# Reshaping a nanobody against Pseudomonas LuxR

The target was the regulatory protein LuxR from Pseudomonas, possibly just one domain of it. Its binding site combined a helix face with neighboring loops.

Target sequence: MLRDKGKPPGTPPPSQETPPPVQLTVKERQVLEWVAIGKSAWEISRIQGCSEATVHFHTSNIRRKFGVTSLKAALVMAIRQGVILVE

Starting nanobody: EVQLVESGGGVVQPGGSLRLSCAASGFTVSDNLMYWYRQAAGIERELIASITLIGFKKYVDSVKGRFTISRDNSENTMYLQMNSLRAEDTGLYYCAANVYRNGRYEKYWGQGTLVTVSS

A model of the two together, with the target as the first chain:
């Protein structure tokens, strides 16, 4: 009878002082990239072919996932964590 | 399994052109941050171009106006069009991708393709 033959990682990945980066969806990352270059929710809705409500849904989720209340704070955290690349 | 395979390197005269390809598997090129690097002999690997999810492109100054990064979603392939090539562009060219695996974004590399610019 086999027991304990699964090999789940017994140790967490190498950790730093901070938690692992937040995983955003593809749509959330795209929206955040547009925000980073200064596009409004309306402009993003036109570019992405969706409603402004959909854009706000994504930015709300981004803020929630980073645990912040402002989109600017979420953007800074995303850049620092390598979730998006801007410059 | 994430895999990147470069091709299109070769020998070209100064002023010539080459197009490099980076065929990806295990992830979607348009869904990830993608990069081109190069490494000349005795020098550290240098980031020379990047493309983001929304298609925003960035280049190091030494290649601006000569090199163009692009991608083709139907072929899951990224390209580097290199025009007006110079001797100092000689080196090993790598593609790279930032892909979410094992709870984090990790950078994955191809094997490299050699570009030699000589008369």

All structures and binding effects here were computed, and confirming them would take experiments. Numbering runs sequentially along each chain, and residues belong to the binder unless marked as the target's.

Initially, T52, L53 and I54 in CDR2 met the helix around target E33, while L33 and Y35 in CDR1 lay against target L85. CDR3 reached target P21, Q23 and V83. In each round, a script made substitutions in the template, the best design so far.

## Round 1: N to Y at position 98, R to I at 104

These substitutions left the predicted hold far looser than the template's. N98 had grazed target G82, and R104 had rested against target P21. The variant could not be placed reliably, leaving the cause unclear.

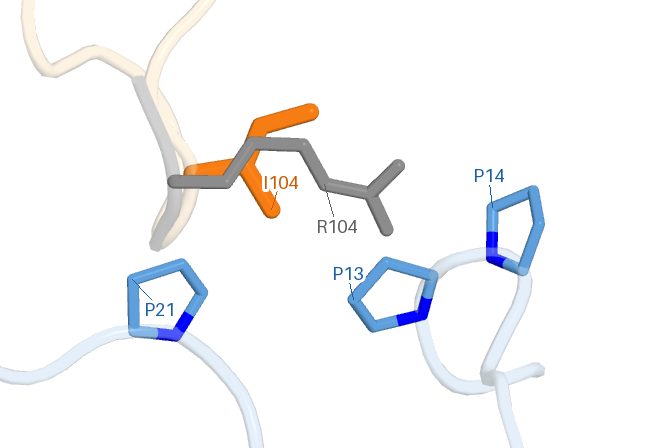
R to I at position 104, with the old side chain gray, the new one orange, and target P13, P14 and P21 blue. Here and below, any dashes link polar atoms that lie close in one sampled model; some don't hold up in repeat predictions, and the text doesn't count them.

## Round 2: S to L at position 50, R to G at 104

With L50 and G104 swapped in, the nanobody ended up a weaker predicted binder, without a dependable pose. Glycine removed the side chain that met target P21, while leucine added bulk where S50 had skimmed target L85. Either could have hurt.

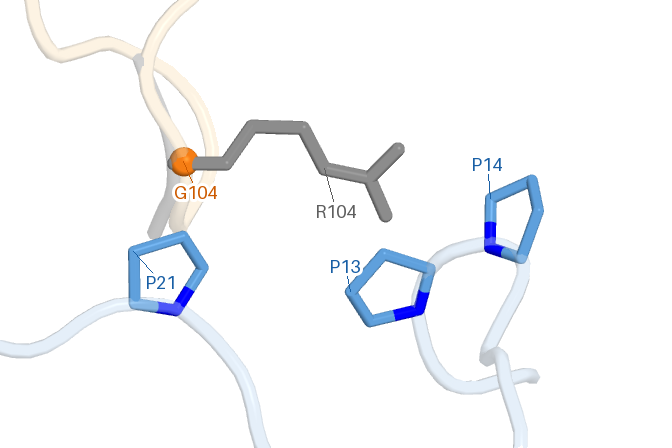
R to G at position 104, with target P13, P14 and P21.

## Round 3: D to P at position 31, K to E at 58

Computed affinity following these substitutions turned out much lower. D31 had touched target V26 and made a backbone hydrogen bond to target R29, while K58 lay against target E87. No clear pose emerged, but proline may have strained the loop, or the glutamates repelled each other.

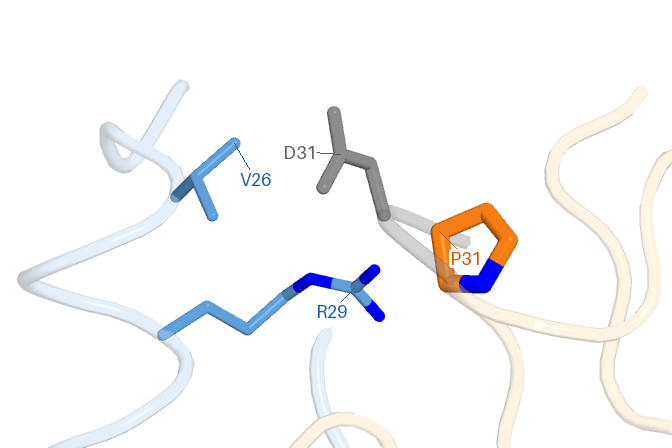
D to P at position 31, with target V26 and R29.

## Round 4: I to A at position 54, N to W at 102

With A54 and W102, the modelled hold loosened. I54 had covered target Q30, E33 and W34, whereas N102 had no consistent partner. Alanine was perhaps too small for that patch, though the new pose was uncertain.

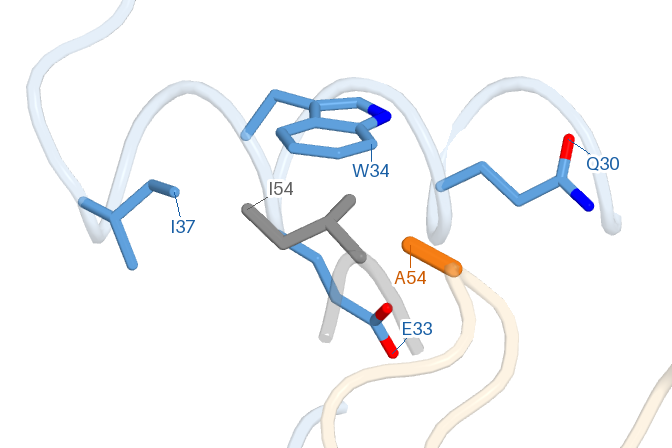
I to A at position 54, with target Q30, E33, W34 and I37.

## Round 5: N to R at position 98, Y to W at 100

This pair left the predicted hold far tighter, and the variant became the template. Y100 had met only target Q23, but W100 spread across target P21, V22 and Q23 and hydrogen-bonded to that glutamine. Tryptophan's broad ring and NH donor plausibly suited this loop. R98 also settled against target G82, which N98 had only brushed, so neither substitution earned sole credit.

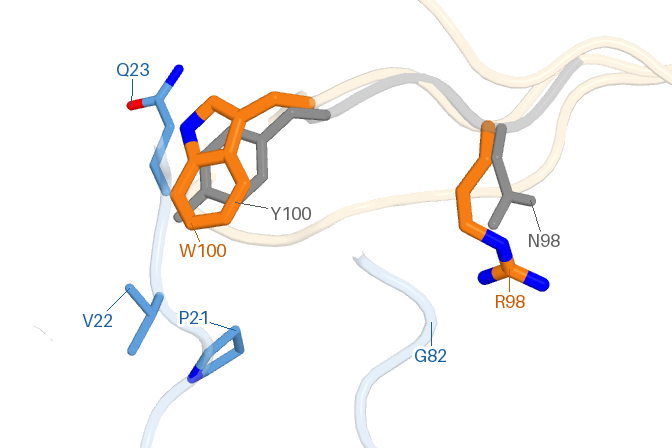
Y to W at position 100 and N to R at 98, with target P21, V22, Q23 and G82.

## Round 6: F to I at position 56, R to Q at 98

Swapping in I56 and Q98 produced a stronger predicted binder, and both were carried forward. Q98 hydrogen-bonded to target R29 and the backbone of target G82. Its neutral amide may have suited the positive target R29 better than another arginine did. I56 found a hydrophobic partner in target I37, whereas F56 had hardly reached target E87.

The pose also moved. Y105 gained a hydrogen bond to the backbone of target L24, while D31 and I54 lost their backbone bonds to the helix.

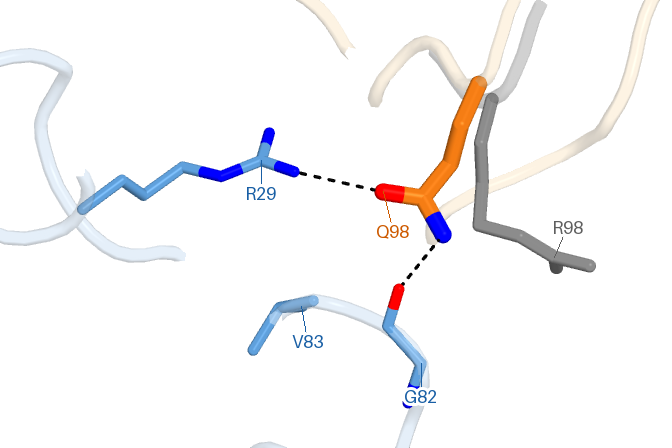
R to Q at position 98, with target R29, G82 and V83.

## Round 7: Q to N at position 98, W to Y at 100

Predicted affinity after these reversions turned out much lower. The shorter N98 lost the hydrogen bonds to target R29 and G82, and Y100 retreated to target Q23 as the pose shifted. Positions 98 and 100 evidently mattered as a pair, even with I56 present.

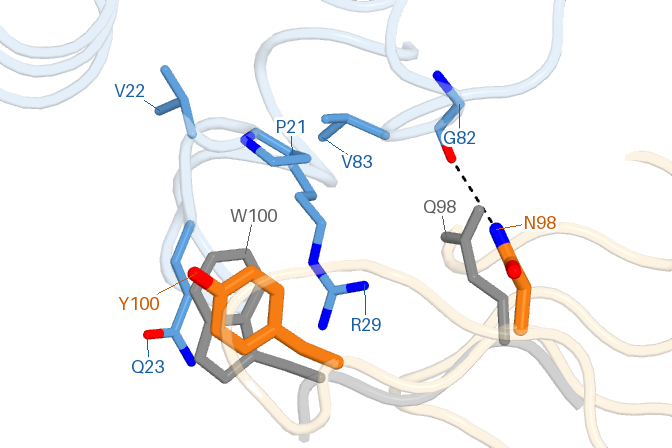
W to Y at position 100 and Q to N at 98, with target P21, V22, Q23, R29 and G82.

## Round 8: N to W at position 32, T to K at 52

With W32 and K52, the computed hold loosened sharply, and no reliable pose remained. T52 had hydrogen-bonded to target E33, and N32 had grazed target R29. Lysine can pair with glutamate, but these larger residues may have lacked room.

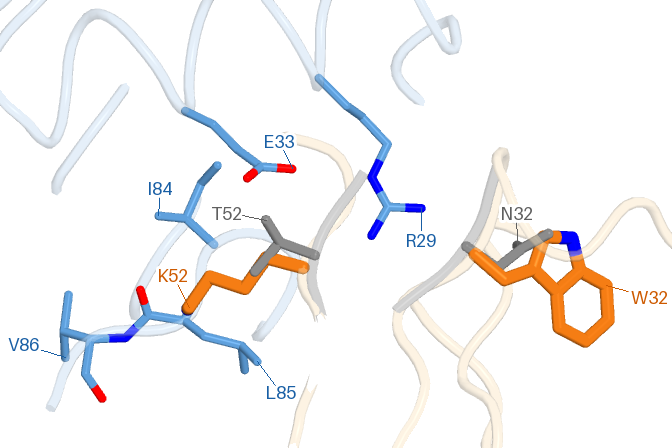
T to K at position 52 and N to W at 32, with target R29, E33 and L85.

## Round 9: D to K at position 31, L to I at 33

These substitutions left the expected hold looser. K31 still touched target V26, and I33 added target I84 to the existing contact with target L85. K58 even gained a hydrogen bond to the backbone of target V86, so the contacts did not explain the decline.

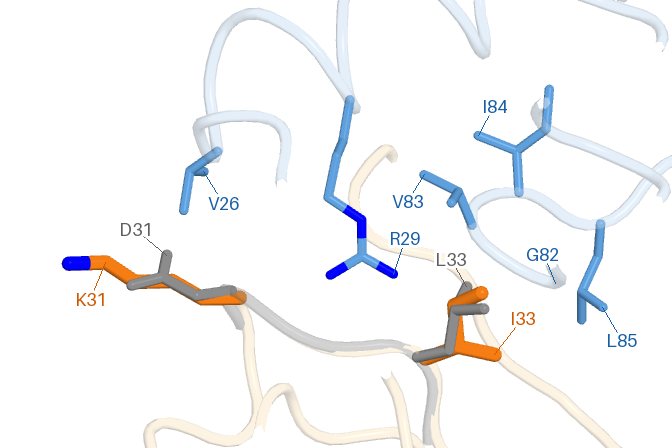
L to I at position 33 and D to K at 31, with target V26, I84 and L85.

## Round 10: L to Y at position 53, R to E at 104

Given Y53 and E104, the nanobody ended up a far weaker predicted binder. Y53 gave up leucine's contacts with target V26 and Q30 and reached target V83, while Q98 lost its bond to target R29. The ring may have disturbed the helix fit, although E104 also reversed a charge beside target P21.

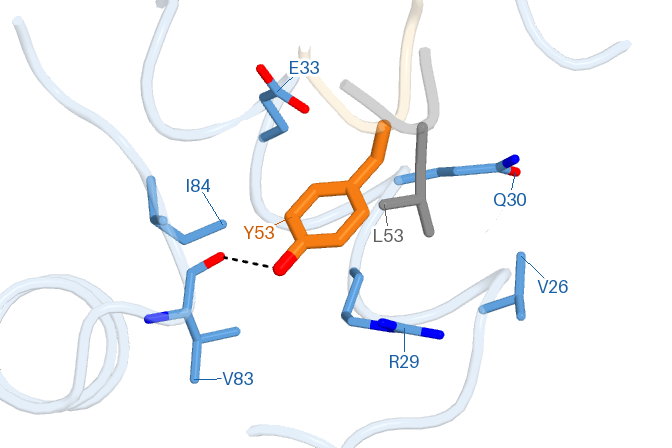
L to Y at position 53, with target V26, R29, Q30, E33 and V83.

## Round 11: T to I at position 52, W to F at 100

Modelled affinity following this pair turned out much lower. I52 lacked threonine's hydroxyl and lost the hydrogen bond to target E33. F100 touched only target Q23, without bonding to it. The binder shifted, and the hydrogen bonds from Q98 and Y105 went too.

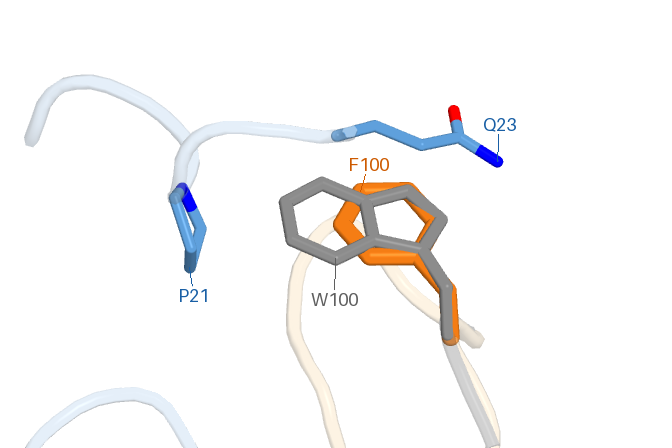
W to F at position 100, with target P21 and Q23.

## Round 12: Y to K at position 35, L to N at 53

With K35 and N53, the predicted hold loosened greatly. Y35 had covered target L85, and L53 had spanned target V26, R29 and Q30. The pose was unresolved, but more polar replacements probably served those surfaces poorly.

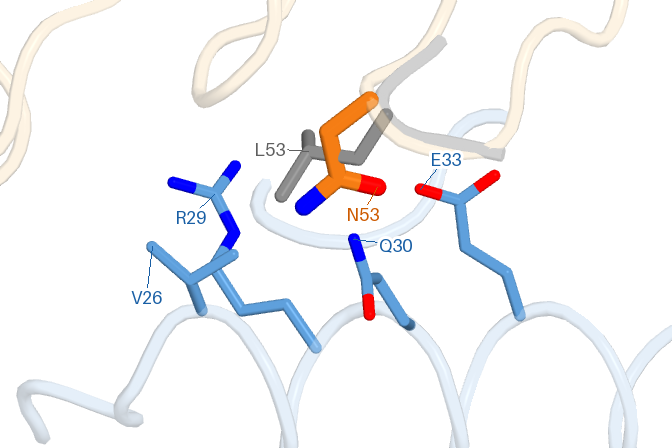
L to N at position 53, with target V26, R29, Q30 and E33.

## Round 13: D to V at position 31, I to M at 56

This pair left the computed hold far looser. V31 and M56 kept their respective partners, target V26 and I37. The pose shifted, restoring backbone bonds to the helix but breaking the bond from Q98 to target R29, which may explain part of the loss.

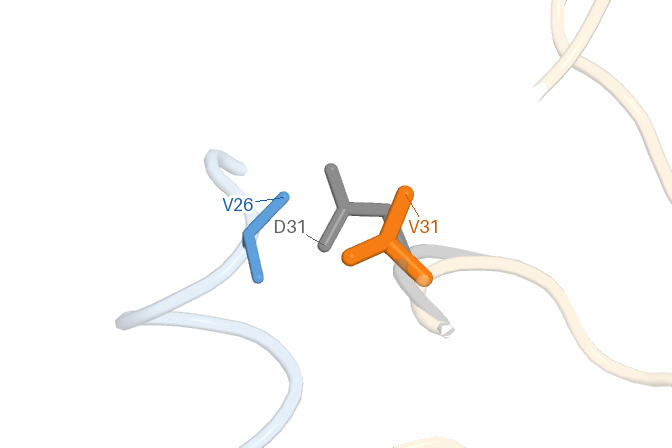
D to V at position 31, with target V26.

## Round 14: I to L at position 54, Q to T at 98

Swapping in L54 and T98 made a much weaker predicted binder. L54 retained contact with target Q30, E33 and W34, but T98 seemed too short for glutamine's bonds to target R29 and G82. Neighboring L53 also lost some helix contacts.

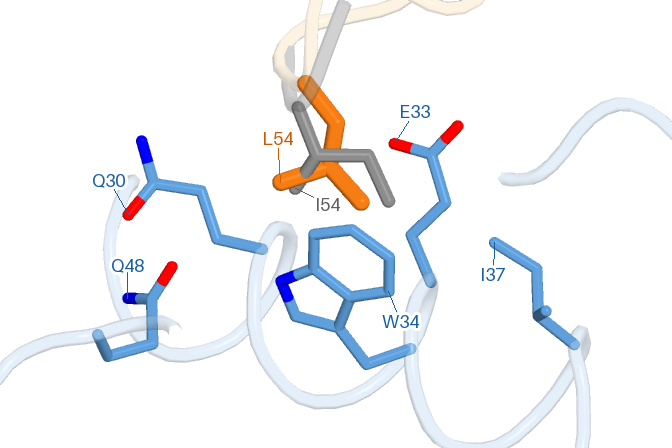
I to L at position 54, with target Q30, E33, W34 and I37.

## Round 15: Y to V at position 35, I to L at 54

Expected affinity after these substitutions turned out far lower, with no trustworthy pose. Valine may have fallen short of target L85, which Y35 had reached. However, L54 also featured in the previous loss and could have contributed.

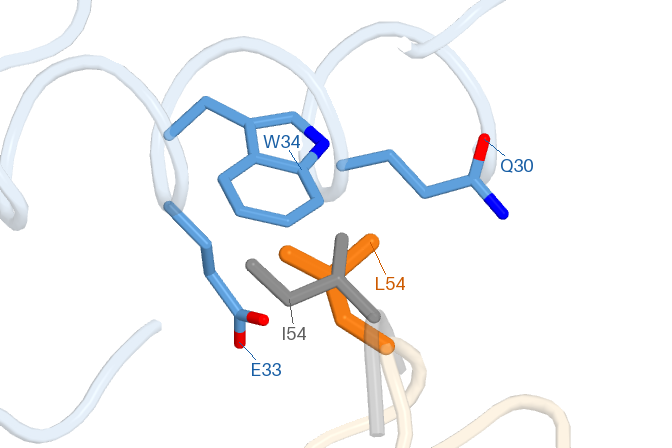
I to L at position 54, with target Q30, E33 and W34.

## Round 16: I to R at position 54, Q to V at 98

With R54 and V98, the modelled hold loosened drastically. Placement was uncertain, but valine's side chain could not reproduce the hydrogen bonds of Q98, and arginine may have fitted poorly where I54 met target W34.

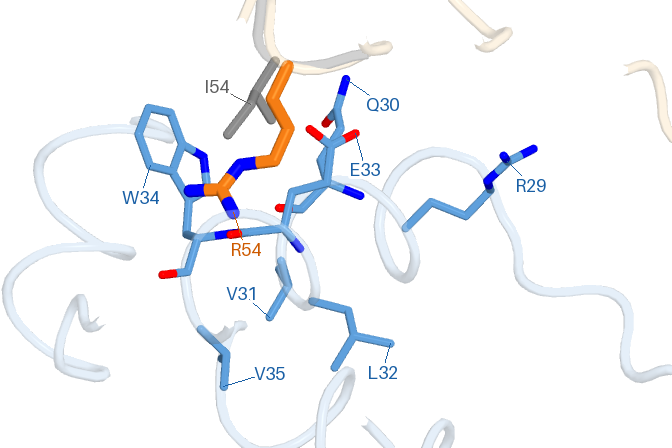
I to R at position 54, with target Q30, E33 and W34.

## Round 17: K to L at position 58, Q to W at 98

These substitutions left the predicted hold much looser. L58 extended its contact from target E87 to target L85 and V86, but W98 exchanged glutamine's hydrogen bonds for glancing contact with target R3 and D4. The pose shifted, and W100 and Y105 lost contacts, suggesting that the bulky ring displaced CDR3.

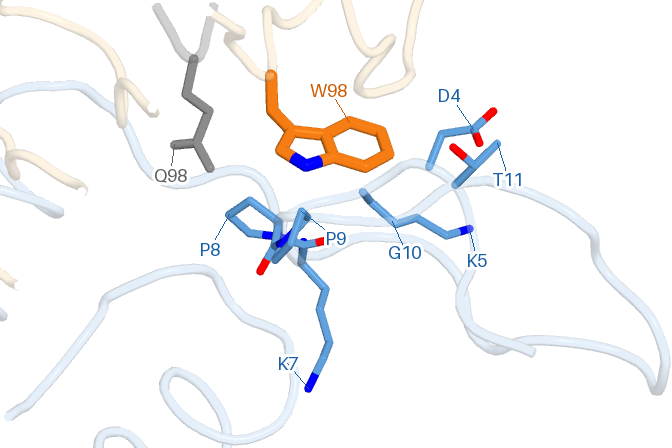
Q to W at position 98, with target D4, K5 and K7.

## Round 18: I to W at position 54, K to N at 58

Carrying W54 and N58, the nanobody ended up a far weaker predicted binder and lacked a convincing pose. Tryptophan may have crowded the helix near target W34, while asparagine removed a positive charge beside target E87.

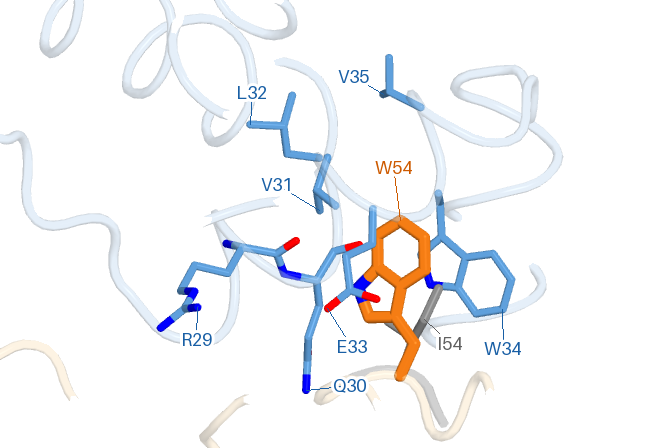
I to W at position 54, with target Q30, E33 and W34.

## Round 19: L to R at position 53, Y to M at 105

Computed affinity following this pair turned out much lower. Y105 had lain against target Q23, R29 and V83 and bonded to the backbone of target L24. Methionine lacked its ring and hydroxyl, and R53 may have repelled target R29, though no firm pose showed this.

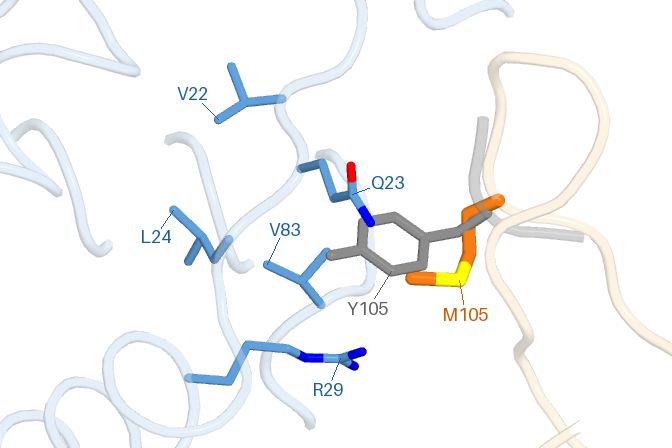
Y to M at position 105, with target Q23, L24, R29 and V83.

## The final design and what this target wants

The best design came from round 6, with far stronger predicted binding than the start and a moderately confident interface. Its net substitutions were F to I at position 56, N to Q at 98 and Y to W at 100.

Final sequence: EVQLVESGGGVVQPGGSLRLSCAASGFTVSDNLMYWYRQAAGIERELIASITLIGIKKYVDSVKGRFTISRDNSENTMYLQMNSLRAEDTGLYYCAAQVWRNGRYEKYWGQGTLVTVSS

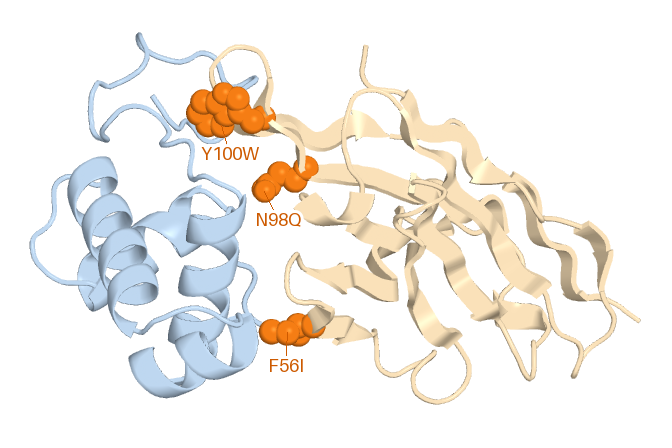
The final complex, with the target pale blue, the binder pale orange and the changed side chains as orange spheres.

Because substitutions came in pairs, individual preferences remained inferences. In CDR3, the predictions favored glutamine at 98 to bridge target R29 and G82, tryptophan at 100 to cover target P21 through Q23, and tyrosine at 105 to reach the backbone of target L24.

Along the helix, they favored a small hydrogen-bonding residue at 52 for target E33, followed by the branched, hydrophobic L53, I54 and I56. L33 and Y35 stayed against target L85, and the positive K58 beside target E87.

The predictions argued against bulky or charged replacements at 52 through 54, smaller rings at 100, and shorter or much larger residues at 98. Extra contacts elsewhere never made up for losing the hydrogen bond from Q98 to target R29.